User: Which surface of the target does this nanobody cover? The target is an isochorismatase from Burkholderiaceae, possibly just one domain of it.

Target sequence: MNRVTPIQHSPYTVSVYPIEQEPGLWFATYMIAEYRNGAERIVANVAMRHDTHRSEARARQAARRAGEHAAARLRQQ

Starting nanobody: QLQLVESGGGLVQAGGSMRLSCAASRNIGIYLMGWHRQAPGKQRELVAKIILDYTTYADSVKGRFTISRDNTKNTVYLQMNSLKVEDTAVYYCAAHGLFTGKTYWGQGTQVTVSS

Predicted structure:
């Protein structure tokens, strides 16, 4: 049986959290959760500790891009 | 609704050690977990926080306090060593939802360091 629309109802959401490793040196984590029936399950939790940036905003942006890319791959499953 | 219950506080002599625990009613993996404290007449301040395996400490406790967590028990710990009278405060567990932005607080546990 082909589950023709599981991806359109498979809510993967991305959260990013910036970390200042030292003054002026930022990276971020991203986390992906899957929501089903009011419950959340963590499906990815990645620290991008080698992708450092001079600002919180840039670190957030990098982790957002990486997390959304990873979430898109999960939706294709 | 996330519920947080702190335990382990009490009276301790200066130079002593104490371990606080914070039991969460749900999986803590989607939360930034932390310990804050409030001394009489002072603002509540961050003591330590943990996300994944990354920890951050207030300068006043670095080298003396260690935050850790056990996801299988939904519990966060604060190991406090080399305690000083200045560490006397009510200690609060906090959980900041990484997806919701909402912060939950425990009721607090008193730590009193006598000289």
């Amino acid at each position: 049986m082909n589950r023709v629309t599981p991806i359109q109802h498979s809510p993967y959401t991305v959260s990013v959290y910036p970390i200042e490793q030292e003054p002026g040196l930022w990276f971020a984590t991203y986390m992906i959760a899957e929501y089903r029936n009011g419950a959340e399950r963590i499906v990815a939790n990645v620290a991008m500790r080698h992708d450092t940036h001079r600002s919180e905003a840039r670190a957030r942006q990098a982790a957002r891009r990486a997390g959304e890319h990873a979430a898109a791959r999960l939706r294709q499953q | 609704q996330l519920q947080l219950v702190e335990s382990g506080g009490g009276l301790v002599q200066a130079g002593g050690s104490m371990r606080l625990s914070c039991a969460a009613s749900r999986n803590i993996g989607i939360y930034l977990m932390g310990w804050h404290r409030q001394a009489p007449g002072k603002q509540r301040e961050l003591v330590a926080k943990i996300i994944l395996d990354y920890t951050t400490y207030a300068d006043s406790v670095k080298g003396r306090f260690t935050i850790s967590r056990d996801n299988t028990k939904n519990t966060v710990y604060l190991q406090m060593n080399s305690l000083k009278v200045e560490d006397t405060a009510v200690y609060y567990c906090a959980a900041h939802g990484l997806f919701t932005g909402k912060t939950y607080w425990g009721q607090g546990t008193q730590v009193t360091v006598s000289s």

Advisor: It covers a face made mostly of β-strands, where the target's Tyr17, Ile19, Phe27, Met31 and Ile42 offer hydrophobic surface and its Glu40 and Arg49 add charge. Of the nanobody's three binding loops, CDR1 sits by target Glu40 and Ile42, CDR2 reaches from Tyr17 to Arg49, and CDR3 lies across the strands carrying Ser15 and Met31. Numbering is sequential along each chain, with no antibody scheme.

The structures, and every verdict on whether binding rises, falls or holds, are computed rather than measured. Each variant is made from, and compared with, the best design so far, called the template.

User: What does I51F do in CDR2?

Advisor: Predicted affinity decreases. The binder's Ile51 rests against target Tyr17, whereas the phenylalanine variant cannot be placed reliably on the target. A ring may be too bulky here, though that is an inference. Ile51 stays.

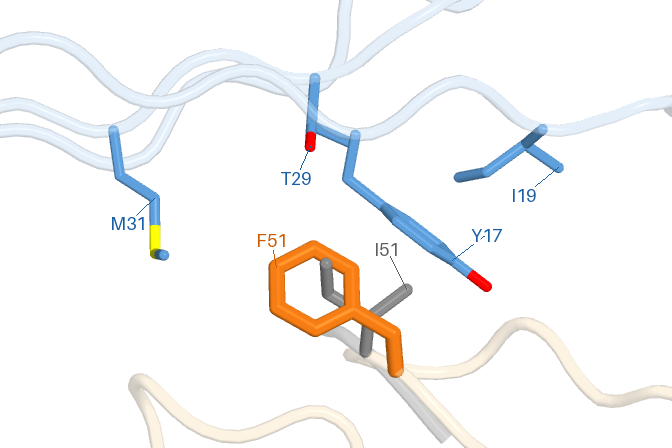
Binder substitution I51F, with the old side chain gray, the new one orange, and target Tyr17, Ile19, Thr29 and Met31 blue. Only one of the repeated predictions is pictured each time, with dashes for its possible hydrogen bonds; some don't hold up in repeat predictions, and the text doesn't count them.

User: And Y54F, in the same loop?

Advisor: Predicted affinity increases, and this variant becomes the template. Both rings contact target Ile19, Phe27, Ala47 and Arg49, so this largely nonpolar patch may simply prefer one without a hydroxyl. The surroundings shift too: binder Asp53 gains a salt bridge to target Arg49, while binder Leu32 and Lys49 lose their contacts with target Tyr17, and binder Leu52 leaves target Thr29.

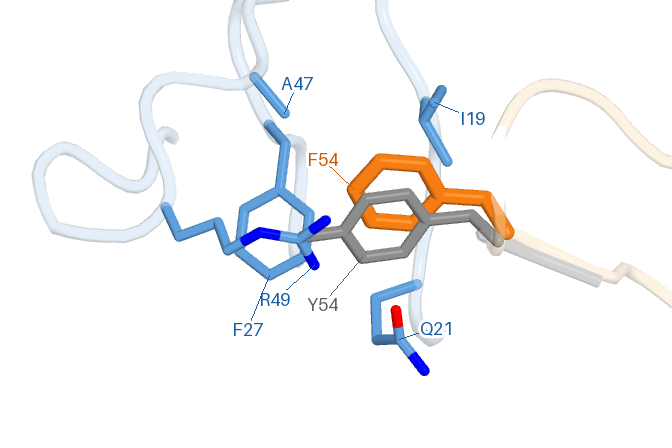
Y54F beside target Ile19, Phe27, Ala47 and Arg49.

User: What about F99Y in CDR3?

Advisor: It brings a large decrease in predicted affinity. Binder Phe99 lies across two target strands, touching Thr13, Val14, Ser15, Met31, Ile32 and Ala33. With tyrosine, no dependable binding arrangement emerges. The site probably lacks either room or a hydrogen-bond partner for the added hydroxyl, and the template keeps Phe99.

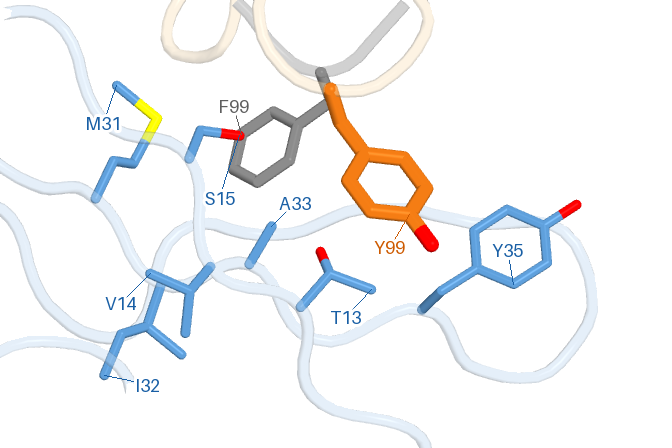
F99Y among target Thr13, Val14, Ser15, Met31, Ile32 and Ala33.

User: How does F54M fare?

Advisor: Predicted affinity decreases sharply, so Phe54 remains. Methionine still reaches target Ile19 and Arg49, but trades Phe27 and Ala47 for Tyr17 and Thr29. This suggests that hydrophobicity alone is insufficient, and that a flat, rigid ring fits the patch better than a flexible chain.

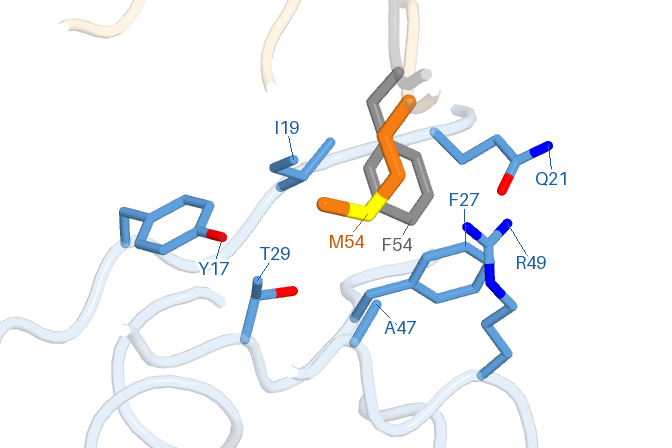
F54M with target Tyr17, Ile19, Phe27, Thr29, Ala47 and Arg49.

User: What happens with L98Q in CDR3?

Advisor: There is a steep decrease in predicted affinity. Binder Leu98 hydrogen-bonds through its backbone to target Ser15 and nestles against Tyr17 and Met31. Glutamine could in principle keep that backbone bond, but the variant has no trustworthy placement. Its polar amide is presumably a poor match for these nonpolar neighbours. Leu98 is retained.

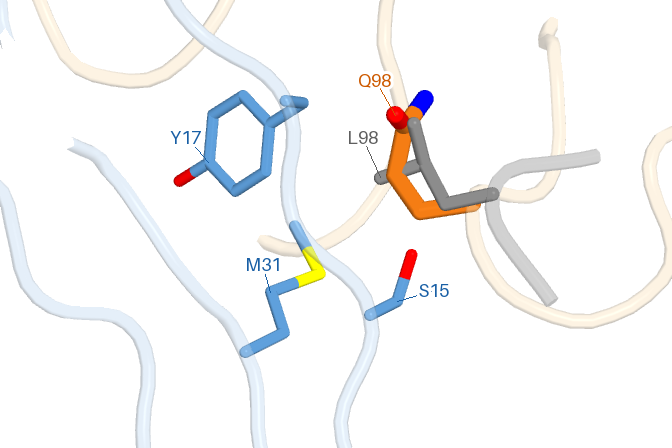
L98Q next to target Ser15, Tyr17 and Met31.

User: And I30R in CDR1?

Advisor: Predicted affinity decreases, leaving the template as it is. Binder Ile30 touches target Glu40 and Ile42. Arginine forms a salt bridge with Glu40 but gives up Ile42, which binder Phe99 now contacts. The charge pair may not repay the cost of desolvating and immobilising such a long side chain.

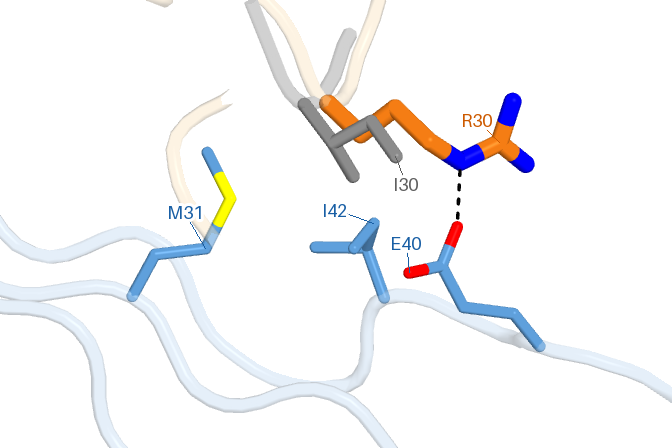
I30R near target Met31, Glu40 and Ile42.

User: What if G29S, I30A, F54Y and L98P come together?

Advisor: Predicted affinity decreases greatly, and none is kept. In the template, binder Gly29 grazes target Met31 and Ile42, Ile30 meets target Glu40 and Ile42, Phe54 covers the patch around target Phe27, and Leu98 bonds to target Ser15. The variant's position on the target is uncertain. Proline, which restricts the backbone and lacks an amide hydrogen, could disturb CDR3, and tyrosine at 54 is already less favored, but the loss cannot be assigned to one substitution.

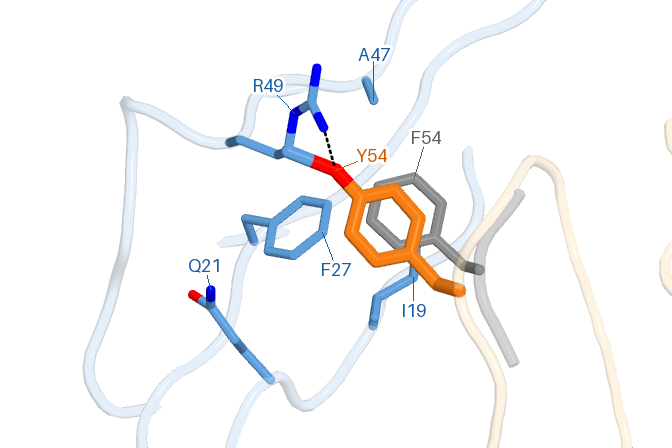
F54Y, one of the four substitutions, with target Ile19, Phe27, Ala47 and Arg49.

User: How about I30F, I51F, D53E and F99L together?

Advisor: This combination causes a large decrease in predicted affinity and is dropped. It alters the residues facing target Glu40 and Ile42, Tyr17, Arg49, and the strands around Met31, respectively, and yields no convincing complex. I51F is unfavorable alone, and leucine might cover less of the strands than binder Phe99 does, but the individual effects cannot be separated.

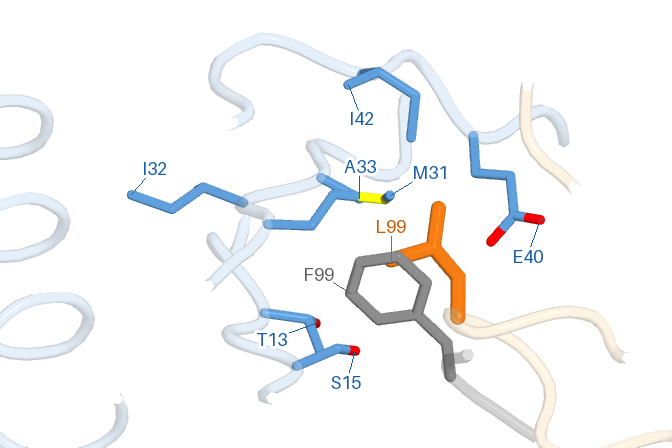
F99L, from this combination, with target Thr13, Ser15, Met31, Ile32 and Ala33.

User: What does F54K do?

Advisor: Predicted affinity decreases substantially, and Phe54 stays. The ring that contacts target Ile19, Phe27, Ala47 and Arg49 is gone, and the variant finds no well-defined placement. Lysine probably suffers twice, supplying less nonpolar surface and bringing a positive charge near Arg49.

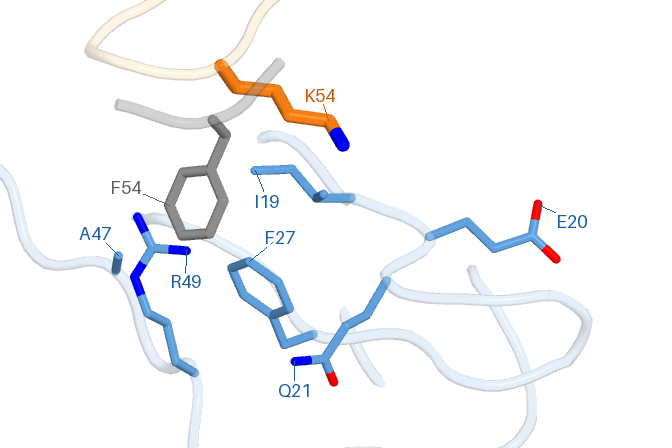
F54K beside target Ile19, Phe27, Ala47 and Arg49.

User: And G29V in CDR1?

Advisor: The result is a decrease in predicted affinity. Binder Gly29 only brushes target Met31 and Ile42, and valine adds a similarly faint contact with Asn45. Binder Leu52 also settles against target Ala47, and binder Phe99 against target Ile42. These gains do not explain the loss, though a β-branched residue might strain the loop. Gly29 remains.

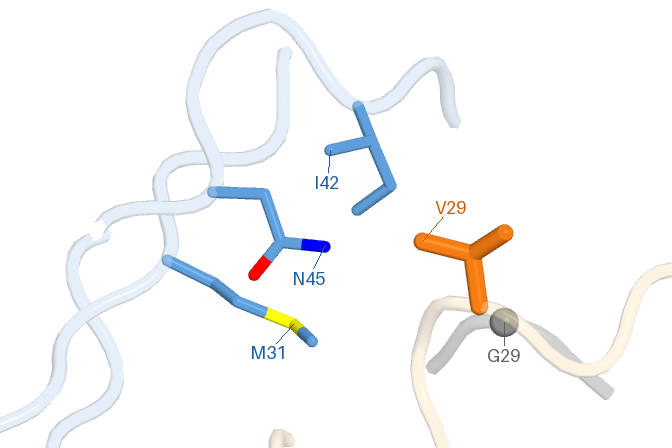
G29V near target Met31, Ile42 and Asn45.

User: How does I30S turn out?

Advisor: Predicted affinity increases, so Ser30 joins Phe54 in the template. Where isoleucine merely leans on target Glu40, serine hydrogen-bonds to it while still touching Ile42. A small hydroxyl-bearing side chain plausibly suits the carboxylate better than a hydrocarbon does, without arginine's bulk.

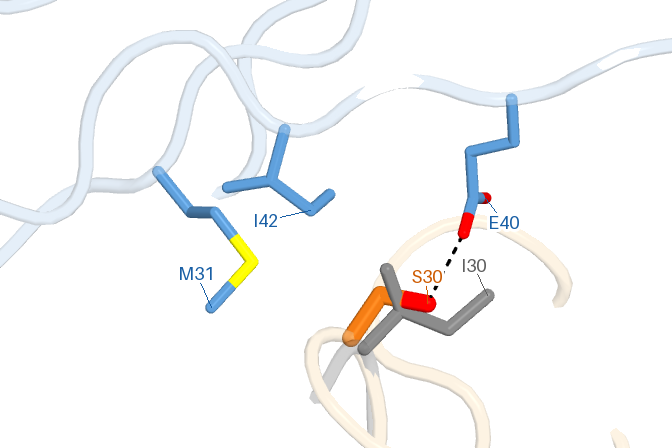
I30S with target Met31, Glu40 and Ile42.

User: What about L32V, also in CDR1?

Advisor: With valine, predicted affinity decreases. Binder Leu32 has no consistent target contact in this template, whereas valine touches target Tyr17, and binder Leu52 picks up target Asn45. The added contacts leave the outcome unexplained, and Leu32 is kept.

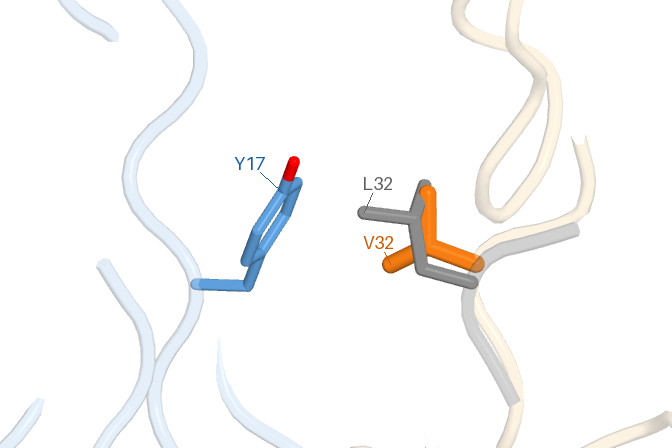
L32V beside target Tyr17.

User: And G29N?

Advisor: Predicted affinity is about the same, so the template keeps glycine. Binder Gly29 skims target Met31, and asparagine skims both Met31 and Ile42, while binder Leu52 gains contact with target Asn45. Asparagine adopts glycine-like backbone angles more readily than valine does, which may be why it is better tolerated.

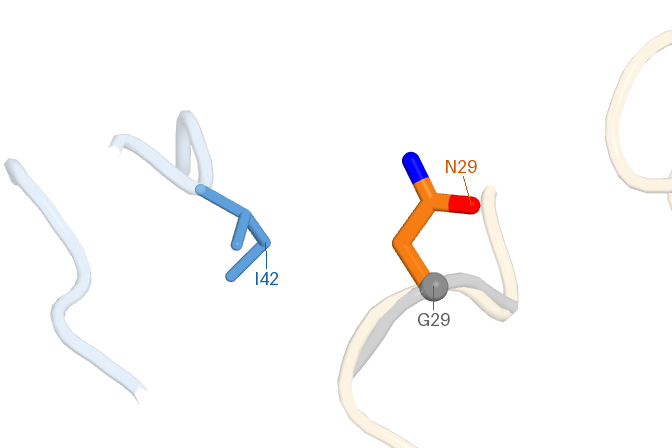
G29N next to target Ile42.

User: What comes of combining Y31F, I51V, L52S and D53E?

Advisor: Predicted affinity increases, and all four enter the template. The clearest contact change is at binder position 52: leucine only grazes target Tyr17, Asn45, Ala47 and Arg49, while serine sits against Tyr17 and hydrogen-bonds to Asn45. Binder Val51 preserves the contact with target Tyr17, and binder Glu53 the salt bridge with target Arg49. At position 31 in CDR1, neither ring engages the target consistently. Smaller side chains may let CDR2 seat more snugly, but no single substitution can be credited.

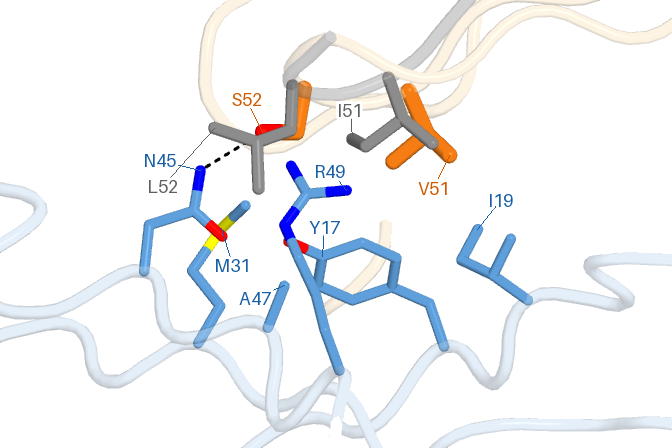
L52S and I51V with target Tyr17, Asn45, Ala47 and Arg49.

User: What does S30R do to this template?

Advisor: Predicted affinity decreases sharply, so Ser30 stays. Serine's hydrogen bond to target Glu40 gives way to an arginine that lies against Glu40 and forms a salt bridge with it. As with I30R, pairing the charges brings no net benefit, which suggests that a compact fit matters more here.

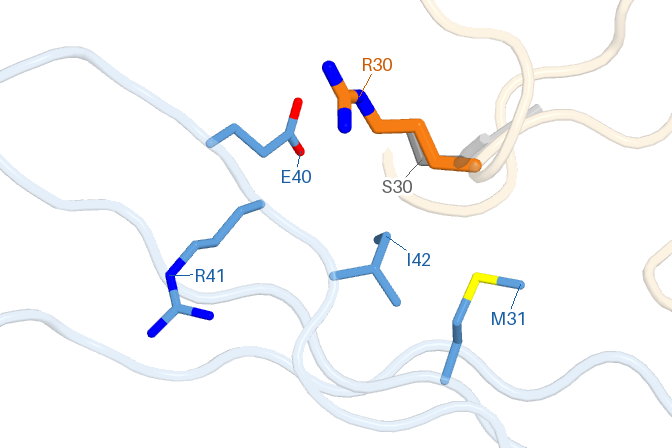
S30R near target Met31, Glu40, Arg41 and Ile42.

User: How does T56K in CDR2 fare?

Advisor: It leaves predicted affinity essentially unchanged. Neither threonine nor lysine makes lasting contact with the target, so the new charge probably lies too far away to matter. The template retains Thr56.

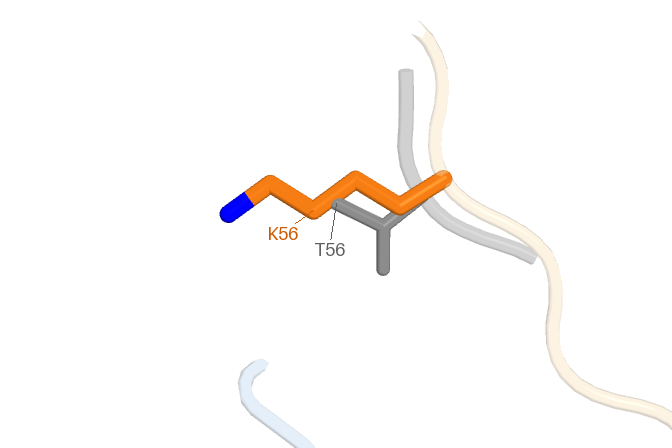
T56K, with no target residue close enough to be drawn.

User: And T103S in CDR3?

Advisor: Predicted affinity holds roughly steady. The substitution removes a methyl group at a position where neither residue regularly meets the target, which is consistent with the lack of effect. Thr103 is kept.

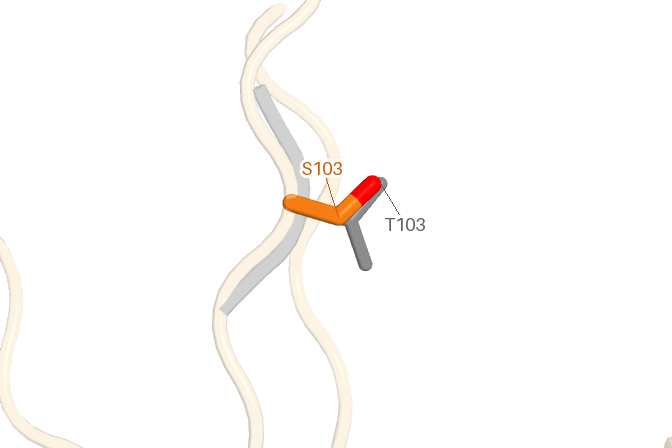
T103S, with no target residue near enough to appear.

User: Which design is best overall?

Advisor: It is the template carrying I30S, Y31F, I51V, L52S, D53E and Y54F. Its predicted affinity is far higher than the starting nanobody's, and its interface is modelled with confidence.

Final sequence: QLQLVESGGGLVQAGGSMRLSCAASRNIGSFLMGWHRQAPGKQRELVAKIVSEFTTYADSVKGRFTISRDNTKNTVYLQMNSLKVEDTAVYYCAAHGLFTGKTYWGQGTQVTVSS

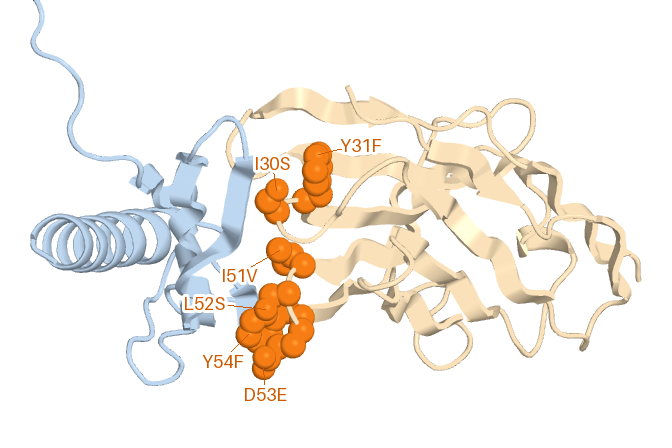
The whole final complex, with the target pale blue, the binder pale orange, and side chains that differ from the start as orange spheres.

User: So what does this target want from a binder?

Advisor: The predictions favor two hydrophobic anchors. One is binder Phe54, against target Ile19, Phe27, Ala47 and Arg49. The other is the CDR3 pair Leu98 and Phe99, covering the surface around target Met31, with a backbone hydrogen bond to target Ser15.

Around these anchors, they favor compact side chains and well-placed polar groups, such as serine at binder position 30 bonding to target Glu40. In CDR2, the favored set is Val51 against target Tyr17, Ser52 bonding to target Asn45, and an acidic residue at 53 paired with target Arg49, although those substitutions are supported only as a group that also includes Y31F.

On the binder, the predictions argue against tyrosine at 54 or 99, methionine or lysine at 54, glutamine at 98, phenylalanine at 51, and valine at 29 or 32. They also disfavor arginine at 30, even though it forms a salt bridge with the target.